The problem at this site is how to cover a largely nonpolar patch with few charges to pair with. The target is a CMP/dCMP-type deaminase domain-containing protein from Rhabditida, and the patch combines helical side chains with glycine-containing loops that leave backbone exposed.

Target sequence: MTPSVDDKSLPPNHKELMAEAVAEACRGVECGDGGPFGAVIVDNKGNVVAKGHNMVLVTKDPTMHAEMTAIRNACKALGKFDLSGHTLYTSCYPCPMCMGASLWARFDAIYYGATAQQVRLDDIII

Starting binder, 63 residues: MKALLVIEKDGKPYRELLENATDEDFKEVKEIVEKYKDDPNVMWGYLFVDDDGDILETDSMPF

Predicted complex (target, then binder):
């Protein structure tokens, strides 16, 4: 059984949003910040509120994954710690750390990879 | 097509972004990664993107 999330609620530009995550990954590789991973966070109207890329190499911090960077940037930009009403698009499936951070952020949805596949949040045991 | 490759070995990063990658370039990237995949001291990751901007394949060495 899939989660009860209605696919009709997806932002209308979801393919473009995943392309923005890819572009962020490219920027991170070009500048030497980290691995080839990018993420964007969007509101329920499809507007990008923050982006992030892997910064593990430049920071020497193993937690500075693309998702973590994007979450931190979104919370700073919005002045809050709750990202309900927002969706995460990430170029690669989130690791256990990033999945946990995403649950704490309370995203409405998480999409990853080439087909923007949705992460099944109710399969995660906290 | 695009190919992004990052390898970090002994504190020395190697990175490459190929704006006009071919299938042969993707094969070469995977062959390079294969040489390092069993070395726990080497970080590596790649991302392949098609001409439409869609992700074809991505993988990395977790730490």
């Amino acid at each position: 059984m899939t989660p009860s999330v209605d696919d009709k609620s997806l932002p209308p530009n979801h393919k473009e949003l995943m392309a923005e995550a890819v572009a962020e990954a490219c920027r991170g590789v070009e500048c030497g910040d980290g691995g080839p991973f990018g993420a964007v966070i969007v509101d329920n109207k499809g507007n990008v509120v923050a982006k992030g890329h892997n910064m593990v190499l430049v920071t020497k911090d193993p937690t500075m994954h693309a998702e973590m960077t994007a979450i931190r940037n979104a919370c700073k930009a919005l002045g809050k710690f709750d990202l309900s009403g927002h969706t995460l698009y990430t170029s690669c499936y989130p690791c256990p750390m990033c999945m946990g951070a995403s649950l704490w952020a309370r995203f409405d949805a998480i999409y990853y990879g080439a087909t923007a596949q949705q992460v099944r949040l109710d399969d995660i045991i906290i | 097509m695009k190919a992004l490759l990052v390898i970090e070995k002994d504190g020395k990063p190697y990175r490459e972004l190929l704006e006009n990658a071919t299938d042969e370039d993707f094969k070469e990237v995977k062959e390079i990664v294969e040489k390092y995949k069993d070395d726990p001291n080497v970080m590596w990751g790649y991302l392949f993107v098609d001409d439409d901007g869609d992700i074809l394949e991505t993988d990395s060495m977790p730490f």

Every structure and outcome here is an in silico prediction, with nothing measured.

The binder lays its β-strands across the site. Its L4, V6 and L47 meet target P36, its R15 hydrogen-bonds to the backbone of target V29, and its I55 lies against target M18 and V22. Each mutation is made in the binder and compared with the working design, the best so far, which at first is the starting sequence.

E8Q leaves predicted binding about the same. Glutamate and glutamine on the first strand both rest against target L57. They have similar shapes, and a leucine offers no charge to pair with, so the contact probably depends little on the acid. The working design keeps E8.

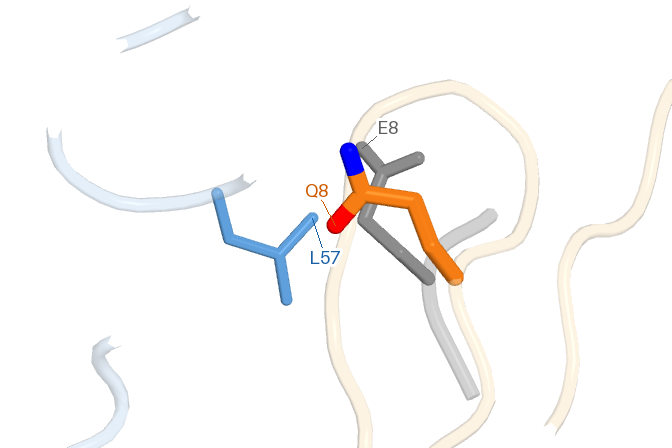
E8Q beside target L57, with the old side chain in gray, the new one in orange and target residues in blue. Here and below, any dashes link polar atoms that lie close in one sampled model; the text goes by what most predictions agree on, which may be fewer bonds.

With E19P, computed binding again holds level. The loop glutamate sits near target E30, a pairing of like charges, while proline makes no lasting contact. Binder F63 picks up target V56, but binder L4 and L17 lose target A25 and C26, respectively. Any relief of repulsion may be small or offset by these shifts. E19 stays.

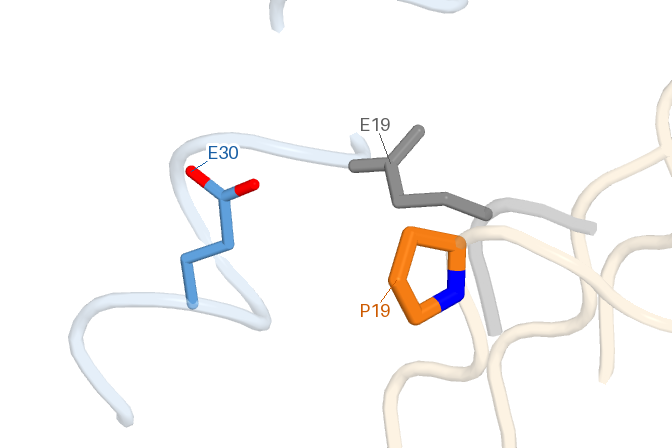
E19P and target E30.

K2Y is predicted to bind worse. The lysine on the first strand only grazes target C26, whereas tyrosine packs against it. Meanwhile binder L17 loses that cysteine, L4 loses target V29, and E19 moves away from target E30. The ring seems to gain its contact at the expense of existing packing, and the mutation is dropped.

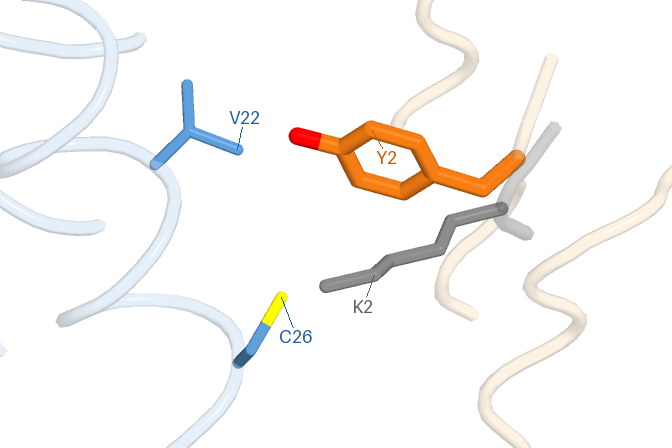
K2Y with target V22 and C26.

G45W brings a large predicted loss. The glycine, on the third strand, just brushes target P36. With tryptophan the binder has no reliable placement, so new contacts cannot be read. The likely explanation is that the sheet lies too close to the target loop here to admit an indole. G45 is retained.

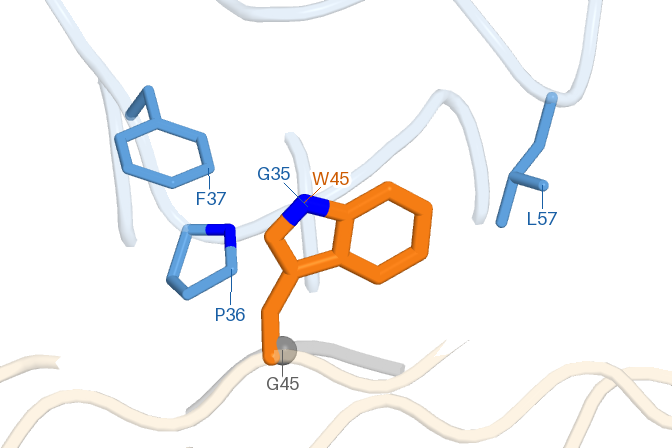
G45W with target G35, P36, F37 and L57.

D52N is predicted to be tolerated, with no clear gain. This loop aspartate has only a glancing contact with target K15, and asparagine has no consistent partner. Elsewhere, binder F63 gains target V56. The charge appears too peripheral to matter much, and the working design is unchanged.

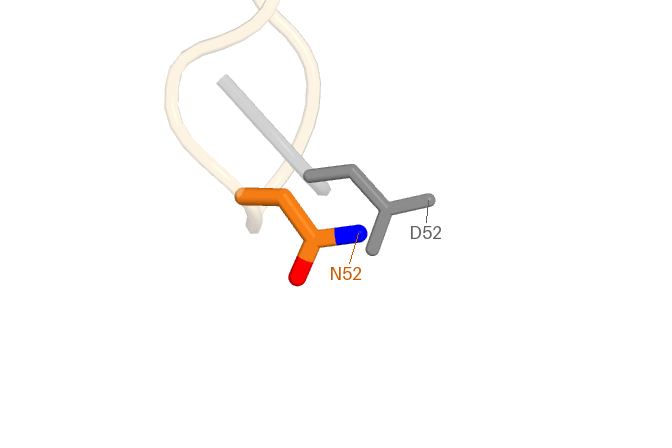
D52N, with no target residue near enough to draw.

Predicted affinity decreases sharply with L47Y. Leucine on the third strand packs against target P36, while the tyrosine variant yields no trustworthy pose. A longer, rigid ring ending in a hydroxyl may not fit where leucine does, which would echo the result two residues back along this strand. Leucine stays.

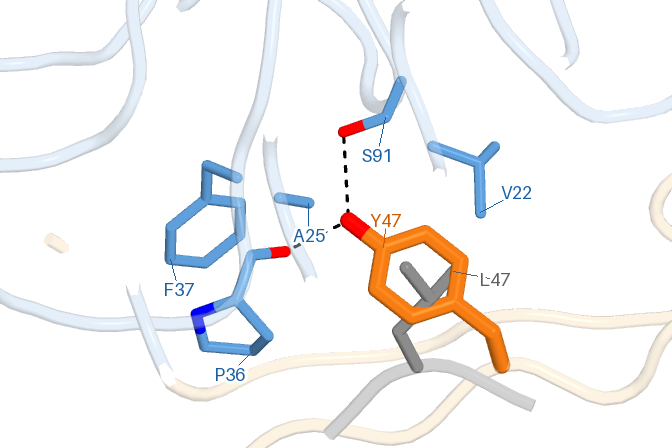
L47Y with target V22, A25, P36, F37 and S91.

S60K is predicted to bind better. Serine on the fourth strand touches only target F37. Lysine keeps that contact, adds target C92 and hydrogen-bonds to the backbone of target Y93, though binder L4 loses target A25. Lysine plausibly suits this spot because its methylenes can lie along nonpolar groups while its amine reaches a backbone carbonyl. S60K enters the working design.

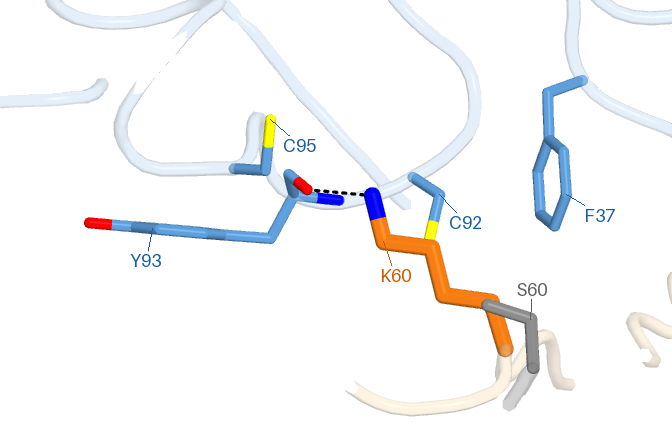
S60K with target F37, C92, Y93 and C95.

Computed binding goes down with I55T. From its loop, isoleucine contacts target M18, V22, S91, G113 and A114. Threonine retains packing only on G113 and forms a hydrogen bond to the backbone of S91, and the salt bridge between binder D54 and target K15 disappears. The new hydrogen bond apparently cannot replace broad hydrophobic coverage. I55 is kept.

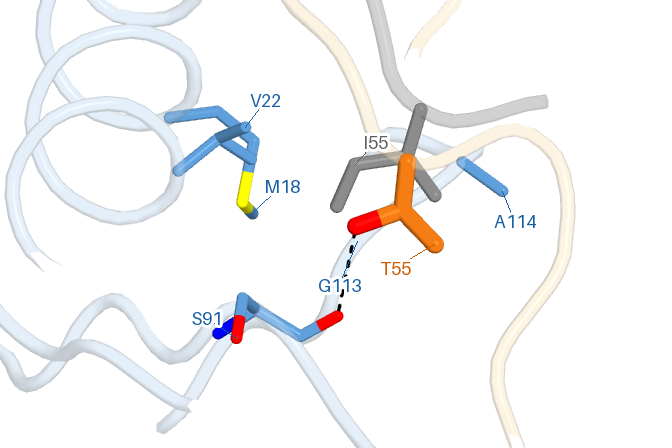
I55T with target M18, V22, S91, G113 and A114.

D54N makes no appreciable difference to predicted affinity. The loop aspartate packs against target K15 and forms the salt bridge, and asparagine does neither. Exposed ion pairs often contribute little because water competes for both partners. This result also suggests that I55T suffers mainly from its lost packing. The working design keeps D54.

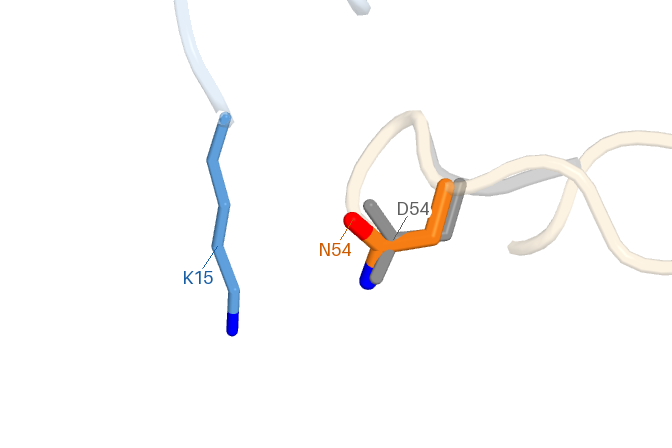
D54N and target K15.

P13V gives a predicted gain. Proline on the second strand hardly reaches target L57, whereas valine packs against it. Near the binder's C-terminus, P62 gains a backbone hydrogen bond to target H65 and F63 gains target F37. Binder V49 loses target V22, and K60 loses its hydrogen bond to target Y93. Valine favors strands and makes a good partner for leucine, although the distant rearrangements may share in the benefit. The working design now carries S60K and P13V.

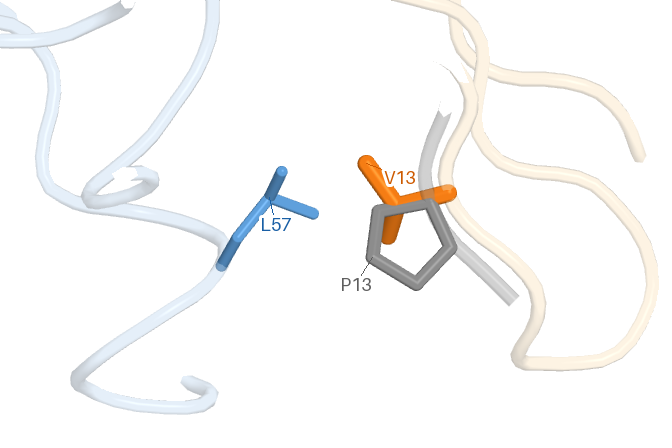
P13V and target L57.

T58V is predicted to be damaging. Threonine on the fourth strand contacts target C92. Valine adds target F37 and a backbone-to-backbone hydrogen bond with target A116. Binder L4 regains target A25 and M43 trades target V56 for L57, while P62 loses its bond to target H65 and F63 loses target G35. Since the two side chains are nearly the same size, the hydroxyl may help set the binder's position, though no hydrogen bond from it to the target is evident. T58 stays.

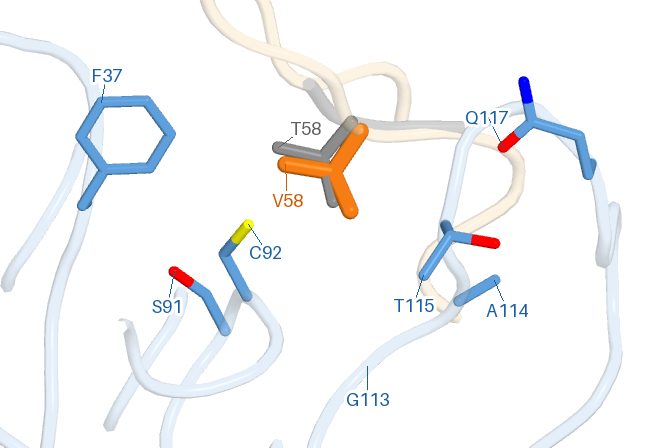
T58V with target F37, S91, C92, G113, A114, T115 and Q117.

For D10N, predicted binding is essentially unchanged. Neither aspartate nor asparagine in this loop makes a persistent contact with the target, so removing the charge has little to act on. The mutation is not adopted.

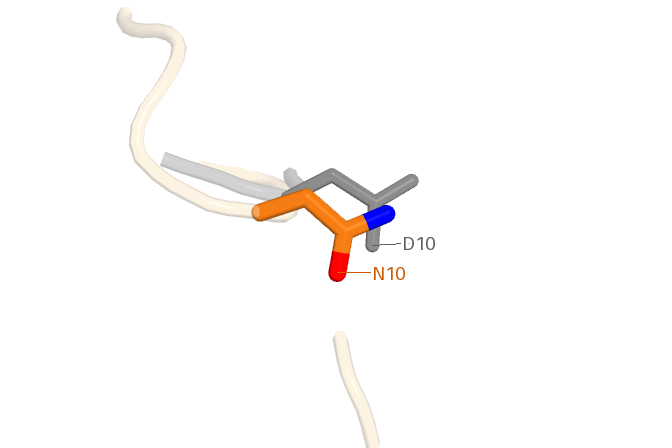
D10N, with no target residue within drawing range.

Predicted affinity decreases with V6I. Valine on the first strand sits against target V29, G35 and P36, and isoleucine extends this to G34 and L57. Binder L47, V49 and K60 recover their earlier contacts with target P36, V22 and Y93. However, binder R15 loses its hydrogen bond to target V29, L17 loses target C26, and P62 loses its bond to target H65. One extra carbon may be enough to shift a closely fitted sheet. The working design keeps valine.

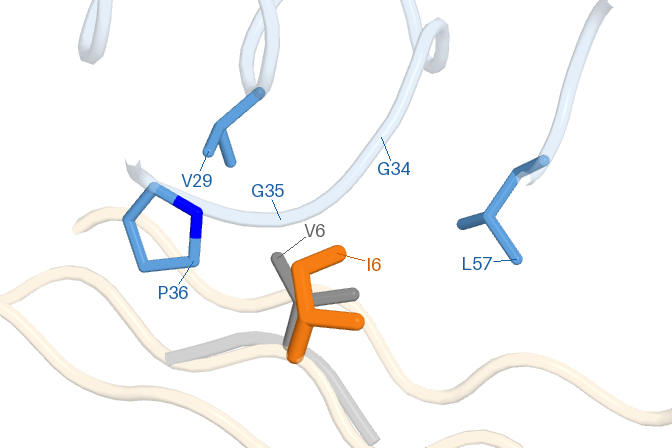
V6I with target V29, G34, G35, P36 and L57.

T58L is predicted to bind far worse. Where threonine meets only target C92, leucine also reaches A114 and A116. Binder L47 regains target P36 and D59 hydrogen-bonds to the backbone of target Q117, but I55 loses target M18 and P62 again loses target H65. Both nonpolar replacements at position 58 thus add local contacts while disturbing others. The missing hydroxyl could be the common cause, with leucine's size and shape adding to the cost. Threonine is retained.

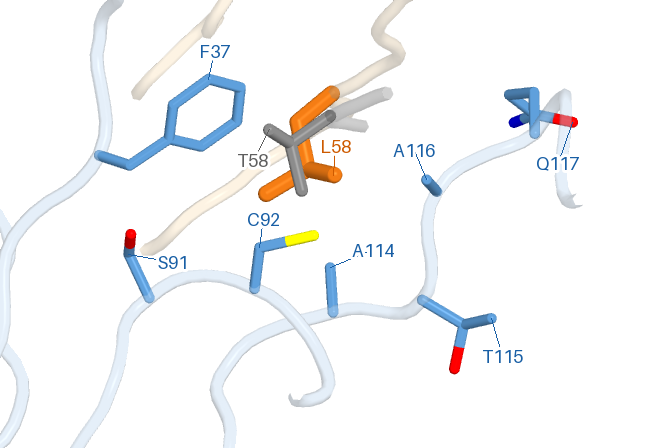
T58L with target F37, S91, C92, A114, T115, A116 and Q117.

Computed binding goes up with P62G. Proline in the C-terminal tail makes a backbone hydrogen bond to target H65, which glycine only skims. The neighboring binder residue, F63, gains packing on target N54. Glycine permits backbone angles that proline cannot adopt, so it may let the terminal phenylalanine settle more favorably. The hydrogen bond from position 62 appears dispensable, which cautions against blaming the earlier losses on it alone. P62G joins the working design.

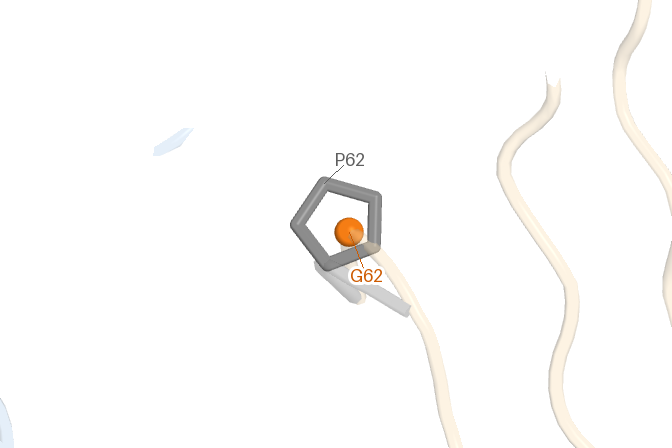
P62G, with no target residue close enough to show.

Y46R causes a steep fall in computed binding. Tyrosine on the third strand makes only marginal contact with target P36 and F37, and the arginine variant has no dependable pose. So slight a contact does not explain the loss. Tyrosine may support the binder's own fold, or a charge may be poorly accommodated here. Y46 stays.

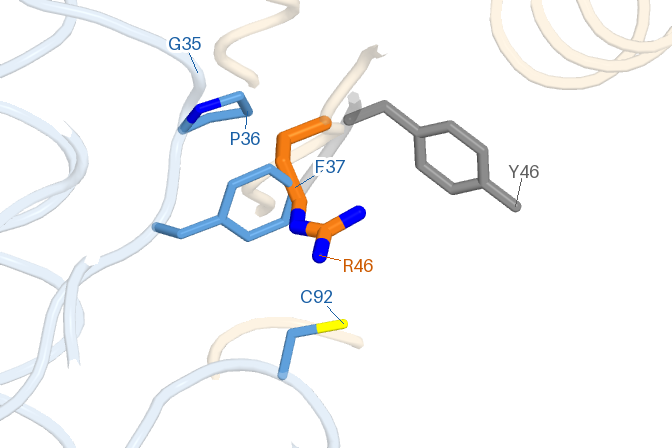
Y46R laid onto the earlier design's pose, with target G35, P36, F37 and C92.

D10N, now tested with G62 in place, is again predicted to be neutral. As before, neither side chain finds a stable partner on the target, consistent with a loop position outside the interface. The working design keeps D10.

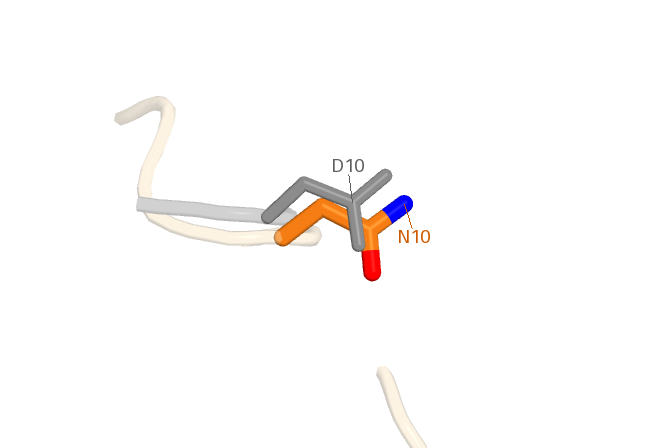
D10N, with no target residue near enough to appear.

The best design overall combines S60K, P13V and P62G. It is predicted to bind far better than the start, and its interface is modelled with confidence.

Final sequence: MKALLVIEKDGKVYRELLENATDEDFKEVKEIVEKYKDDPNVMWGYLFVDDDGDILETDKMGF

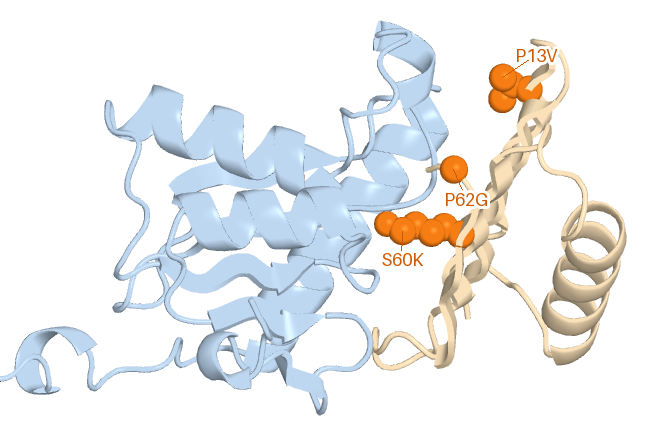
The whole final complex, with the target in pale blue, the binder in pale orange and side chains that differ from the start as orange spheres.

For this target, the predictions favor a sheet of closely fitted, mostly aliphatic side chains. Binder L4, V6 and L17 together cover target C26, V29 and P36, with R15 bonding to the backbone of target V29. Valine at binder position 13 meets target L57, and position 55 favors a hydrophobe such as isoleucine against target M18 and V22. Along the fourth strand, the preference is for threonine at 58 against target C92 and a long lysine at 60 across target F37 and C92. A flexible glycine at 62 precedes F63, which is untested by mutation but is modelled against target G34, G35, F37, N54, V56 and L57, with backbone hydrogen bonds to N54 and H65.

The predictions disfavor extra bulk at binder positions 2, 6, 45 and 47, arginine in place of Y46, a smaller polar residue at 55, and valine or leaucine at 58. Removing the charges at binder positions 8, 10, 19, 52 and 54 one at a time changes computed binding little. What they favor is nonpolar packing that leaves the rest of the interface seated, since additional local contacts often accompany a predicted loss.